# Mutating a minibinder against streptogramin A acetyltransferase

Target, streptogramin A acetyltransferase from Gammaproteobacteria: MFVGPFVEIQKNVIVGARSKIQSHSFLCEYVTLGEECFIGHGVMFANDRFQSGAPDADPASWGHTHIGNRVSIGSGATILPVRICDGAVIGAGAVVTRDITRKGIYAGNPARLLRELP

Starting binder, 65 residues: DNSYYSELDVYIYKDKKDGDWVVILIGEDTLIRFTLDTLNEAIDIVKEFSEDNPGVTLYIKFIKQ

Predicted complex (target, then binder):
């Protein structure tokens, strides 16, 4: 993996082979990042700890984040605990609040599908 | 390899406050920080970094806290 300057990666994070993490990005605990991904500058992954999610002890996306293979995340994006399918493209500054199950280009806050990809 | 870094000092230690293993890579214009549960994971992340950045010289120090 490539890791740019001023990156922090917490424990219990998996970064897939040949993925690139650009400067000032933060990968919080329980992020799984697939292979050949591109994480732009200043991308923030957020999670709640299990303690903070006691009322939400649901194993859903809260507290765990799964990013597929060949996902591109634009600079300044914020990623909440979600699953993102392979090949998705997240626009710069986007705020991803829900699972992304369709390969495509997403943008905005909250992020929305702009265009599906083949 | 198109290494962004040429030489990095690598500090590996167990943080007294939370018991996590910390790996810090420091160069002229960078600081990269990892936290890990175990010493073996800390060693493994340094190995992965070295393998992925073959042009980089790492100066590795284990530090008591």
């Amino acid at each position: 993996m490539f890791v740019g300057p001023f990156v922090e990666i917490q424990k219990n994070v998996i970064v897939g082979a040949r993925s690139k993490i650009q400067s000032h990005s933060f990968l919080c605990e329980y992020v799984t990042l697939g292979e050949e991904c591109f994480i732009g500058h200043g991308v923030m992954f957020a999670n709640d700890r299990f303690q903070s999610g006691a009322p939400d002890a649901d194993p859903a996306s809260w507290g765990h984040t799964h990013i597929g293979n060949r996902v591109s995340i634009g600079s300044g994006a914020t990623i909440l605990p979600v699953r993102i399918c392979d090949g998705a493209v997240i626009g710069a500054g986007a705020v991803v609040t829900r699972d992304i199950t369709r390969k495509g280009i997403y943008a905005g806050n909250p992020a929305r599908l702009l265009r599906e990809l083949p | 390899d198109n290494s962004y870094y040429s030489e990095l000092d690598v500090y590996i230690y167990k943080d007294k406050k939370d018991g996590d293993w910390v790996v810090i890579l420091i160069g002229e214009d960078t600081l990269i920080r990892f936290t890990l549960d175990t010493l073996n994971e800390a060693i493994d992340i340094v190995k992965e970094f070295s393998e992925d950045n073959p042009g980089v010289t790492l100066y590795i120090k284990f530090i008591k806290q």

The site centres on the target's N-terminal stretch, Met1 to Asn12. The binder's third strand pairs with it, forming backbone hydrogen bonds from binder Leu31, Arg33 and Thr35 to target Phe6, Val7, Ile9 and Lys11. The binder's helix lies against target Met1, and its N-terminal loop meets target Phe2, Val3 and Pro5.

None of these binders has been made or tested; all structures and binding effects are predictions. Each round mutates the running best, initially the starting binder.

## Round 1: D37N/G55D

The predicted binding change for D37N/G55D is an increase, and both mutations carry forward. Binder Asp37, in a loop, forms a salt bridge with target Lys11 and a hydrogen bond to target Asn12. Neutral Asn37 keeps the hydrogen bond and packs against the lysine instead, suggesting that this charge pair is dispensable. Binder position 55 stays off the interface, though it may share the credit.

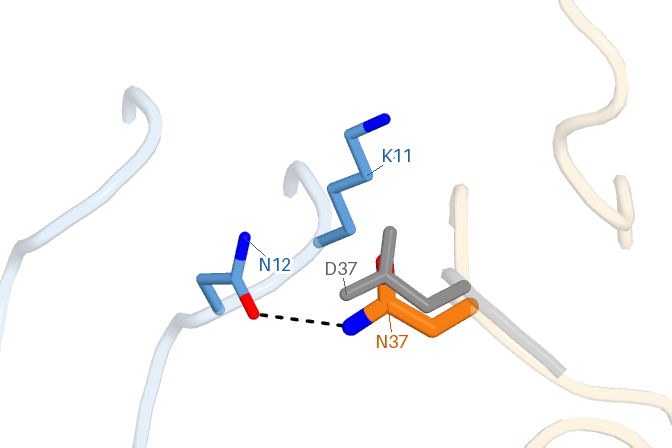
D37N beside target Lys11 and Asn12, with the old side chain gray, the new one orange and target residues blue. The close-ups each come from a single predicted structure, whose polar contacts are dashed; some don't hold up in repeat predictions, and the text doesn't count them.

## Round 2: N2P/N37D

Were the binder to take on N2P/N37D, the predicted result would be a loss of binding, so neither stays. Restoring binder Asp37 recovers the salt bridge to target Lys11, but without the packing or the hydrogen bond to target Asn12. Binder Pro2 also loses a faint contact with target Phe2. Asparagine again looks preferable at 37, although the proline could contribute.

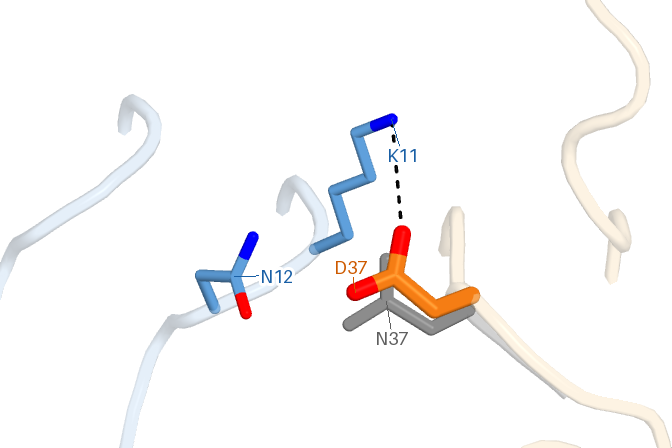
N37D beside target Lys11 and Asn12.

## Round 3: Y11D/K14Q/I24L

Y11D/K14Q/I24L, compared with the running best, is predicted to enhance affinity, and all three are kept. These positions lie in the binder's first two strands and make no lasting target contact before or after. The contacts do not explain the gain; an effect on the binder's fold or charge is possible.

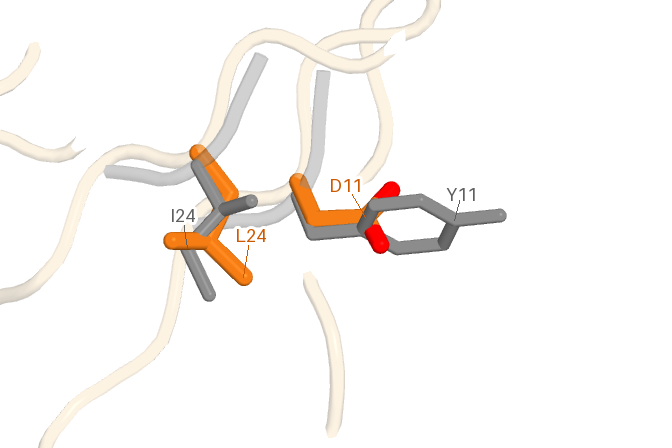
Y11D and I24L, with no target residue close enough to draw.

## Round 4: K17R/V22I/L39K

With K17R/V22I/L39K introduced, computed affinity holds steady, and the running best is unchanged. The mutations fall in a binder loop, the second strand and the helix, all off the interface. Two are conservative, and the third adds a charge without a target partner.

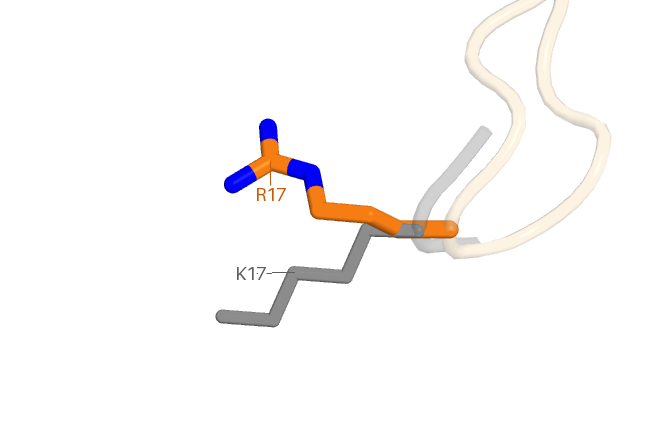
K17R, with no target residue within drawing range.

## Round 5: L31V/T35Q/D52W

As long as L31V/T35Q/D52W is included, the binder is expected to underperform the running best badly, so the set is dropped. Strand pairing survives, but the shorter binder Val31 no longer packs against target Phe6. Binder Gln35 packs against target Gln10 and Lys11 but lacks threonine's additional hydrogen bond to the Lys11 backbone. In the binder's helix, Trp52 still touches target Met1 but loses aspartate's hydrogen bond to its backbone. Any of these losses could matter.

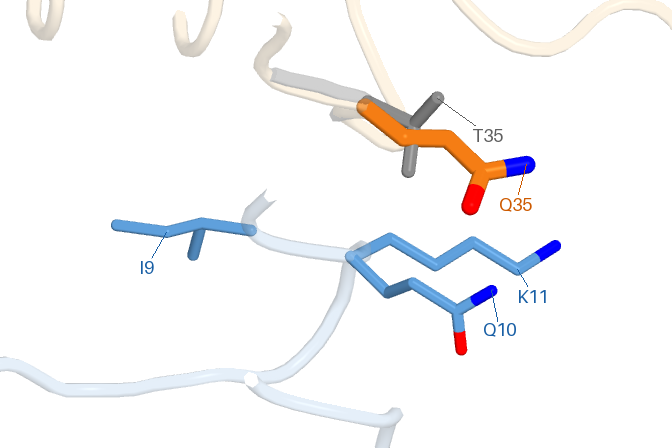
T35Q alongside target Ile9, Gln10 and Lys11.

## Round 6: D20E/T30W/N37S

For D20E/T30W/N37S, the predicted change is a large decrease in binding, and none is kept. Binder Glu20 preserves the salt bridge to target Lys11, while the small binder Ser37 only grazes target Lys11 and Asn12. Binder Trp30 extends threonine's contact with target Pro5 to Phe6, but binder Leu31 loses Phe6 and binder Tyr5 loses Pro5. The bulky indole may be displacing its neighbours.

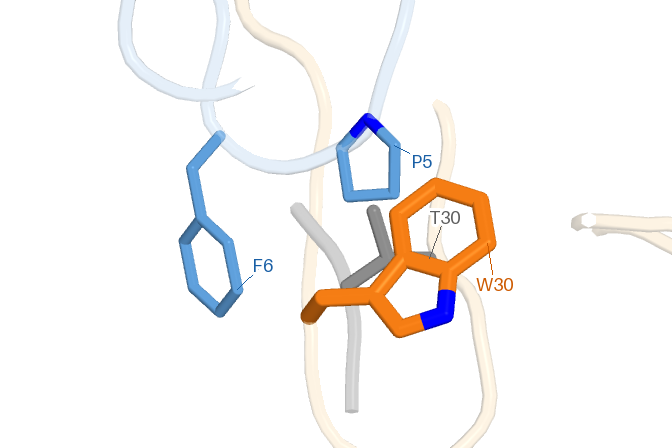
T30W next to target Pro5 and Phe6.

## Round 7: Y5M/R33H/L36F

Adopting Y5M/R33H/L36F would weaken modelled binding, so the running best stands. Binder Tyr5 hydrogen-bonds to the backbone of target Val3 and Gly4 and packs on Gly4 and Pro5; methionine, with no hydroxyl or ring, does neither. Binder His33 maintains strand pairing but, shorter than arginine and mostly uncharged, loses the salt bridge to target Glu8. Binder position 36 merely brushes target Lys11 either way, making the first two mutations the likelier causes.

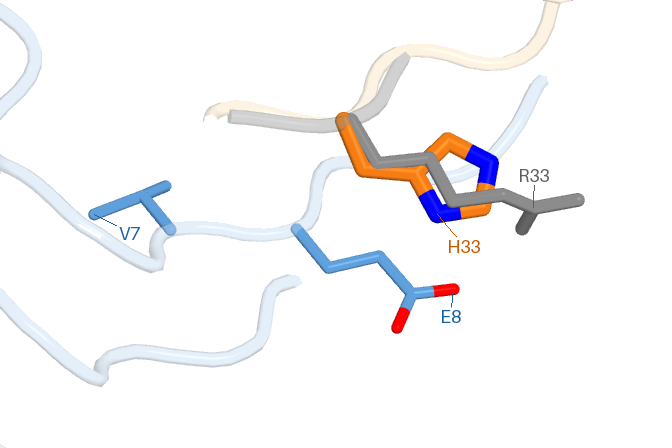
R33H opposite target Val7 and Glu8.

## Round 8: D18T/L39K

Relative to the running best, D18T/L39K is predicted to preserve affinity, and it is not adopted. Neither binder loop position 18 nor helix position 39 engages the target. Lys39 has now appeared in two neutral sets, suggesting that the binder tolerates it.

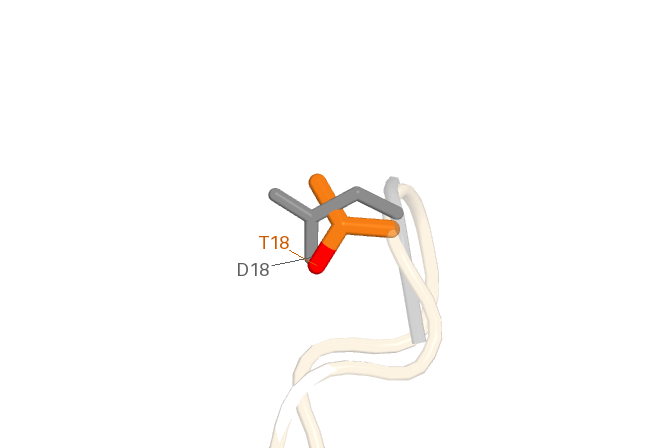
D18T, with no target residue near enough to show.

## Round 9: Y4L/N37Q/D52L

With Y4L/N37Q/D52L in place, predicted affinity falls sharply, and the set is discarded. The binder has no reliable placement, so only the old contacts can be read. Binder Tyr4 packs against target Phe2 and Pro5 and hydrogen-bonds to target Gln22, while binder Asp52 bonds to the target Met1 backbone. Leucine side chains can supply neither bond, and binder Gln37 may overreach target Asn12.

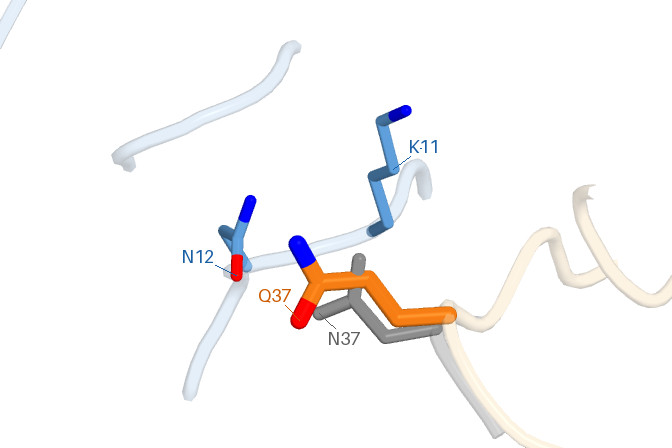
N37Q near target Lys11 and Asn12.

## Round 10: N2D/S3R/F34W

Carrying N2D/S3R/F34W, the binder is expected to track the running best closely, and the mutations are left behind. Binder Trp34 keeps phenylalanine's contact with target Ile9 and adds target Val3. Binder Asp2 settles against target Phe2, while binder Arg3 loses serine's slight touch there. Around target Pro5, binder Ile32 gains contact as binder Tyr5 loses it. The larger ring fits, but the set brings no net benefit.

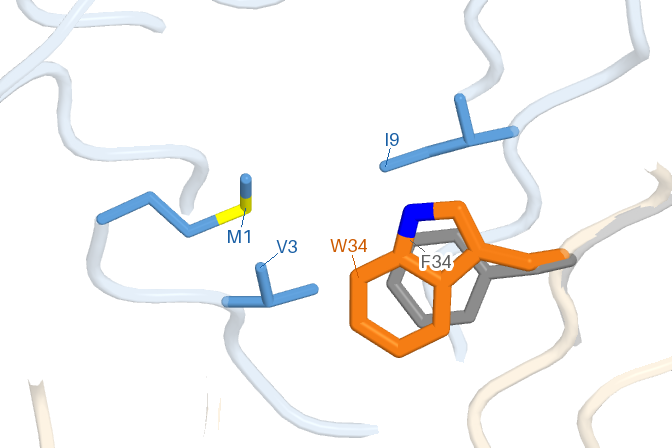
F34W among target Met1, Val3 and Ile9.

## Round 11: Y4L/T30W/F34I

The computed effect of Y4L/T30W/F34I is a large decrease in binding, and all three are dropped. Binder Leu4 loses tyrosine's contacts with target Phe2, Pro5 and Gln22, while binder Ile34 still reaches target Ile9. As in round 6, binder Trp30 touches target Phe6 and binder Leu31 ceases to, which supports the idea of crowding.

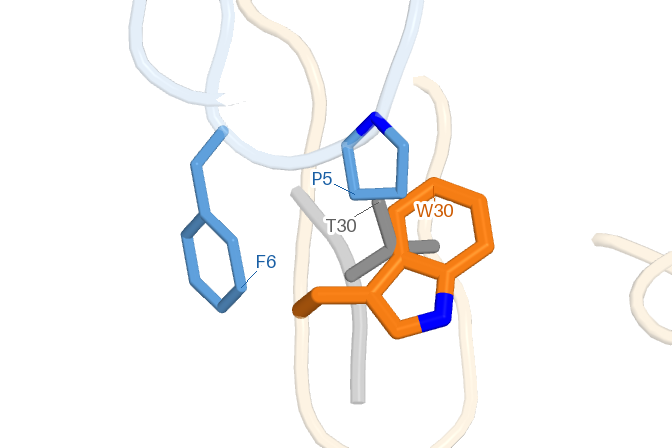
T30W beside target Pro5 and Phe6.

## Round 12: D20E/F34W/N37F

Were the binder to acquire D20E/F34W/N37F, predicted binding would suffer severely, so the running best remains. No dependable complex emerges. Binder Trp34 is tolerated in round 10, and binder Glu20 keeps its salt bridge in round 6, albeit in a losing set. Suspicion therefore leans toward binder Phe37, whose ring cannot replace asparagine's hydrogen bond to target Asn12.

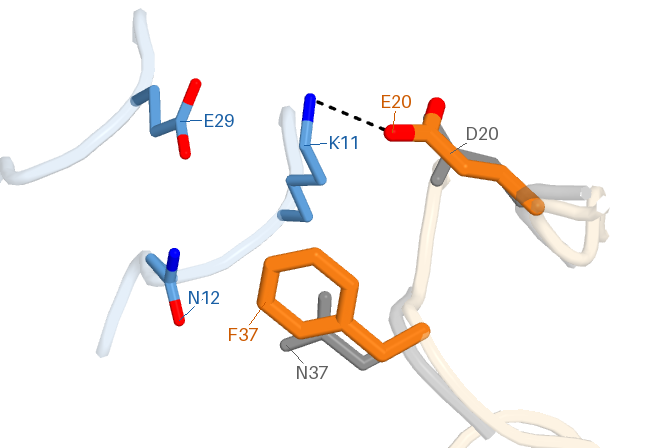
N37F and D20E with target Lys11, Asn12 and Glu29.

## Round 13: D1S/K17R/F49I

D1S/K17R/F49I is predicted to enhance affinity over the running best, and it carries forward. Binder Ser1 gives up faint contacts with target Phe2 and Lys20, and binder Arg17 stays off the interface. In the binder's helix, Ile49 lightly touches target Met1 and Val3, which Phe49 does not. Binder Phe34 now packs against target Met1, binder Glu48 bonds to that residue's backbone, and binder Ile32 replaces Tyr5 against target Pro5. The smaller helix residue may seat the target's N-terminus better, though its effect is not isolated.

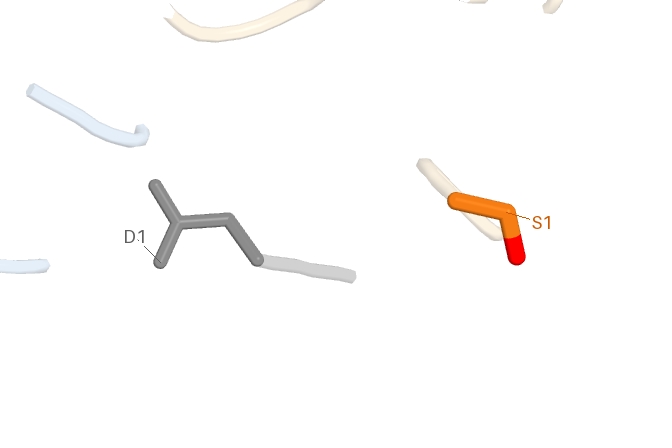
D1S with the old binder laid onto the new pose and no target residue close enough to draw.

## Round 14: L31Y/R33T/E48Y

On introducing L31Y/R33T/E48Y, modelled affinity falls steeply, and none is retained. The binder's position becomes uncertain. Binder Thr33 cannot reproduce arginine's salt bridge to target Glu8, binder Tyr48 removes the carboxylate that bonds to target Met1, and binder Tyr31 may be too large beside target Phe6.

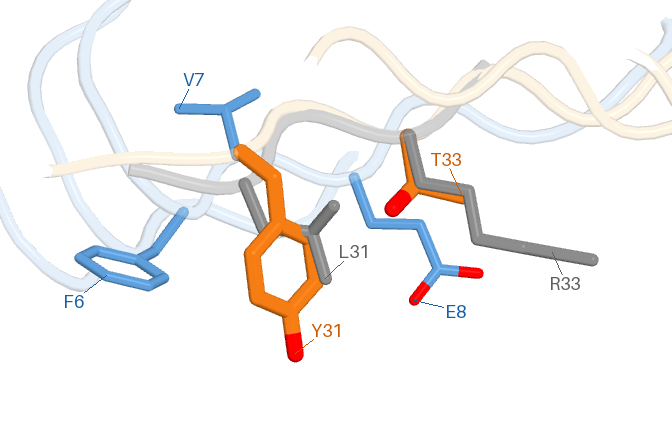
R33T and L31Y opposite target Phe6, Val7 and Glu8.

## Round 15: Y5F/T30I/I49T

With Y5F/T30I/I49T included, the binder is expected to trail the running best by far, and the set is dropped. Without the hydroxyl, binder Phe5 loses the hydrogen bond to the target Val3 backbone. Binder Ile30 still packs against target Pro5, though binder Tyr4 no longer does. Polar binder Thr49 loses its light contacts with target Met1 and Val3, and binder Phe34 also leaves Met1. The hold on the target's N-terminus appears to loosen on both sides.

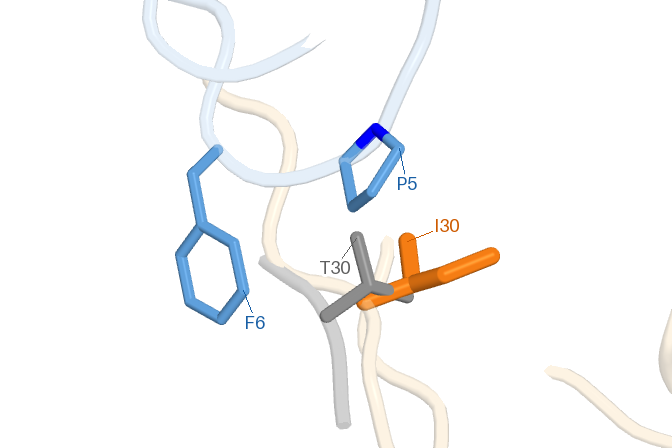
T30I next to target Pro5 and Phe6.

## Round 16: L31H/I32T/F34L

The prediction for L31H/I32T/F34L is essentially no change in binding, so the running best stays. Binder His31 keeps both the pairing and the packing with target Phe6. Binder Thr32 trades isoleucine's packing on target Gly4 and Pro5 for Val7, retains Val3, and hydrogen-bonds to the backbone of Gly4, Phe6 and Val7. Binder Leu34 holds target Ile9 but loses Met1. New polar contacts may offset the lost packing.

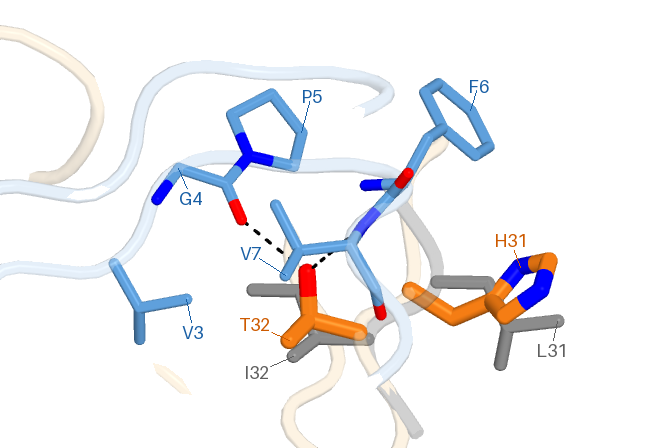
I32T and L31H along target Val3 to Val7.

## Round 17: L31V/F34R

Taking on L31V/F34R would cause a large predicted loss of binding, and both are discarded. Binder Val31 again fails to pack against target Phe6. Binder Arg34 reaches target Ile9 but loses Met1, as does binder Glu48. Since Leu34 also loses Met1 in a neutral set, likelier causes are the missing Phe6 contact or a charge placed among nonpolar side chains.

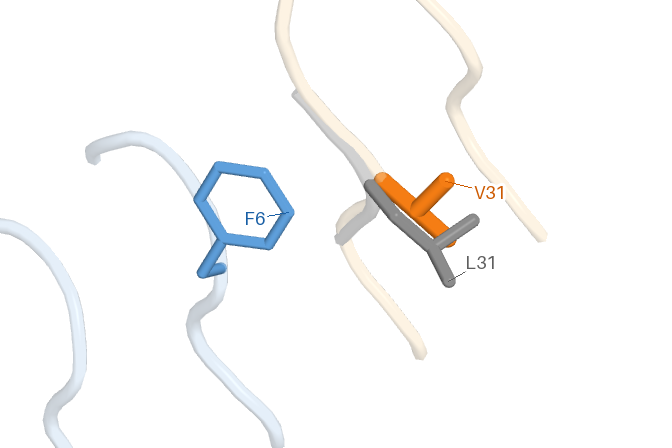
L31V beside target Phe6.

## Round 18: L24R/L31Q

Against the running best, L24R/L31Q is predicted to reduce affinity greatly, and neither is kept. Binder Gln31 retains both pairing and packing with target Phe6, so that contact alone is not enough. Binder Arg24 touches no target residue, yet binder Phe34 and Glu48 both lose target Met1. A charge in the second strand may disturb the binder's fold, or glutamine may suit the aromatic ring poorly.

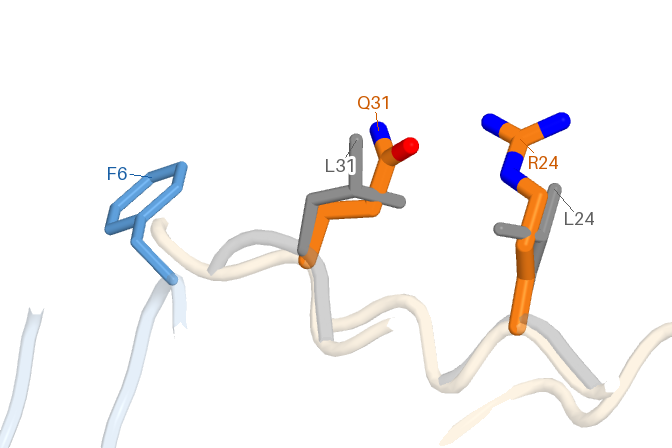
L31Q and L24R, with target Phe6 drawn.

## Round 19: D20I/I32F

With D20I/I32F introduced, computed affinity falls heavily, and the pair is rejected. The complex is too uncertain for new contacts to be read. Binder Ile20 cannot form aspartate's salt bridge to target Lys11, and binder Phe32 may not fit where isoleucine nestles against target Val3, Gly4 and Pro5.

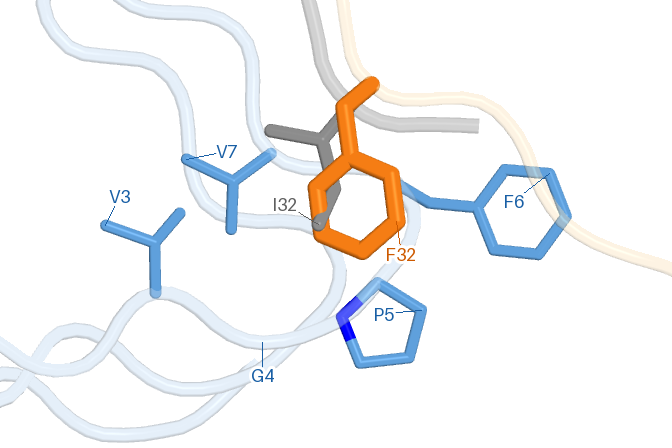
I32F facing target Val3 to Val7.

## What the target wants

The overall best is the round 13 design: SNSYYSELDVDIYQDKRDGDWVVLLIGEDTLIRFTLNTLNEAIDIVKEISEDNPDVTLYIKFIKQ

It carries D1S/Y11D/K14Q/K17R/I24L/D37N/F49I/G55D, has a confidently modelled interface, and is predicted to bind far better than the starting binder.

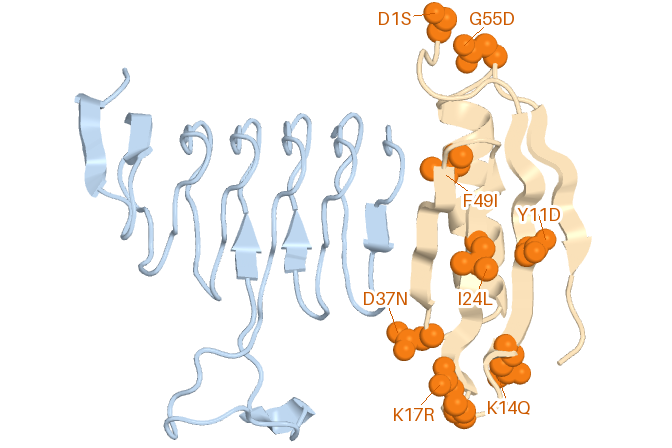
The whole final complex, with the target pale blue, the binder pale orange and side chains that differ from the start as orange spheres.

Because mutations come in sets, individual preferences are inferences. The predictions favor a binder strand paired with target Phe6 to Lys11 through binder positions 31, 33 and 35. Along that strand, they favor a compact Thr30 against target Pro5, Leu31 against target Phe6 and Ile32 over target Val3 to Pro5, with His31 and Thr32 tolerated together. Binder position 34 suits a nonpolar side chain against target Ile9, ideally also reaching Met1.

The favored polar contacts link binder Arg33 to target Glu8, binder Asp20 to target Lys11, and a neutral binder Asn37 to target Asn12. Around the target's N-terminus, the models favor binder Tyr4 for ring packing and Tyr5 for its hydroxyl. From the binder's helix, they favor nonpolar Ile45 and Ile49 near target Met1, with acidic Glu48 and Asp52 bonding to its backbone.

The predictions argue against tryptophan at binder position 30, valine at 31, phenylalanine at 32 or 37, and arginine at 24 or 34, and against removing either tyrosine or the Arg33 and Asp20 salt bridges.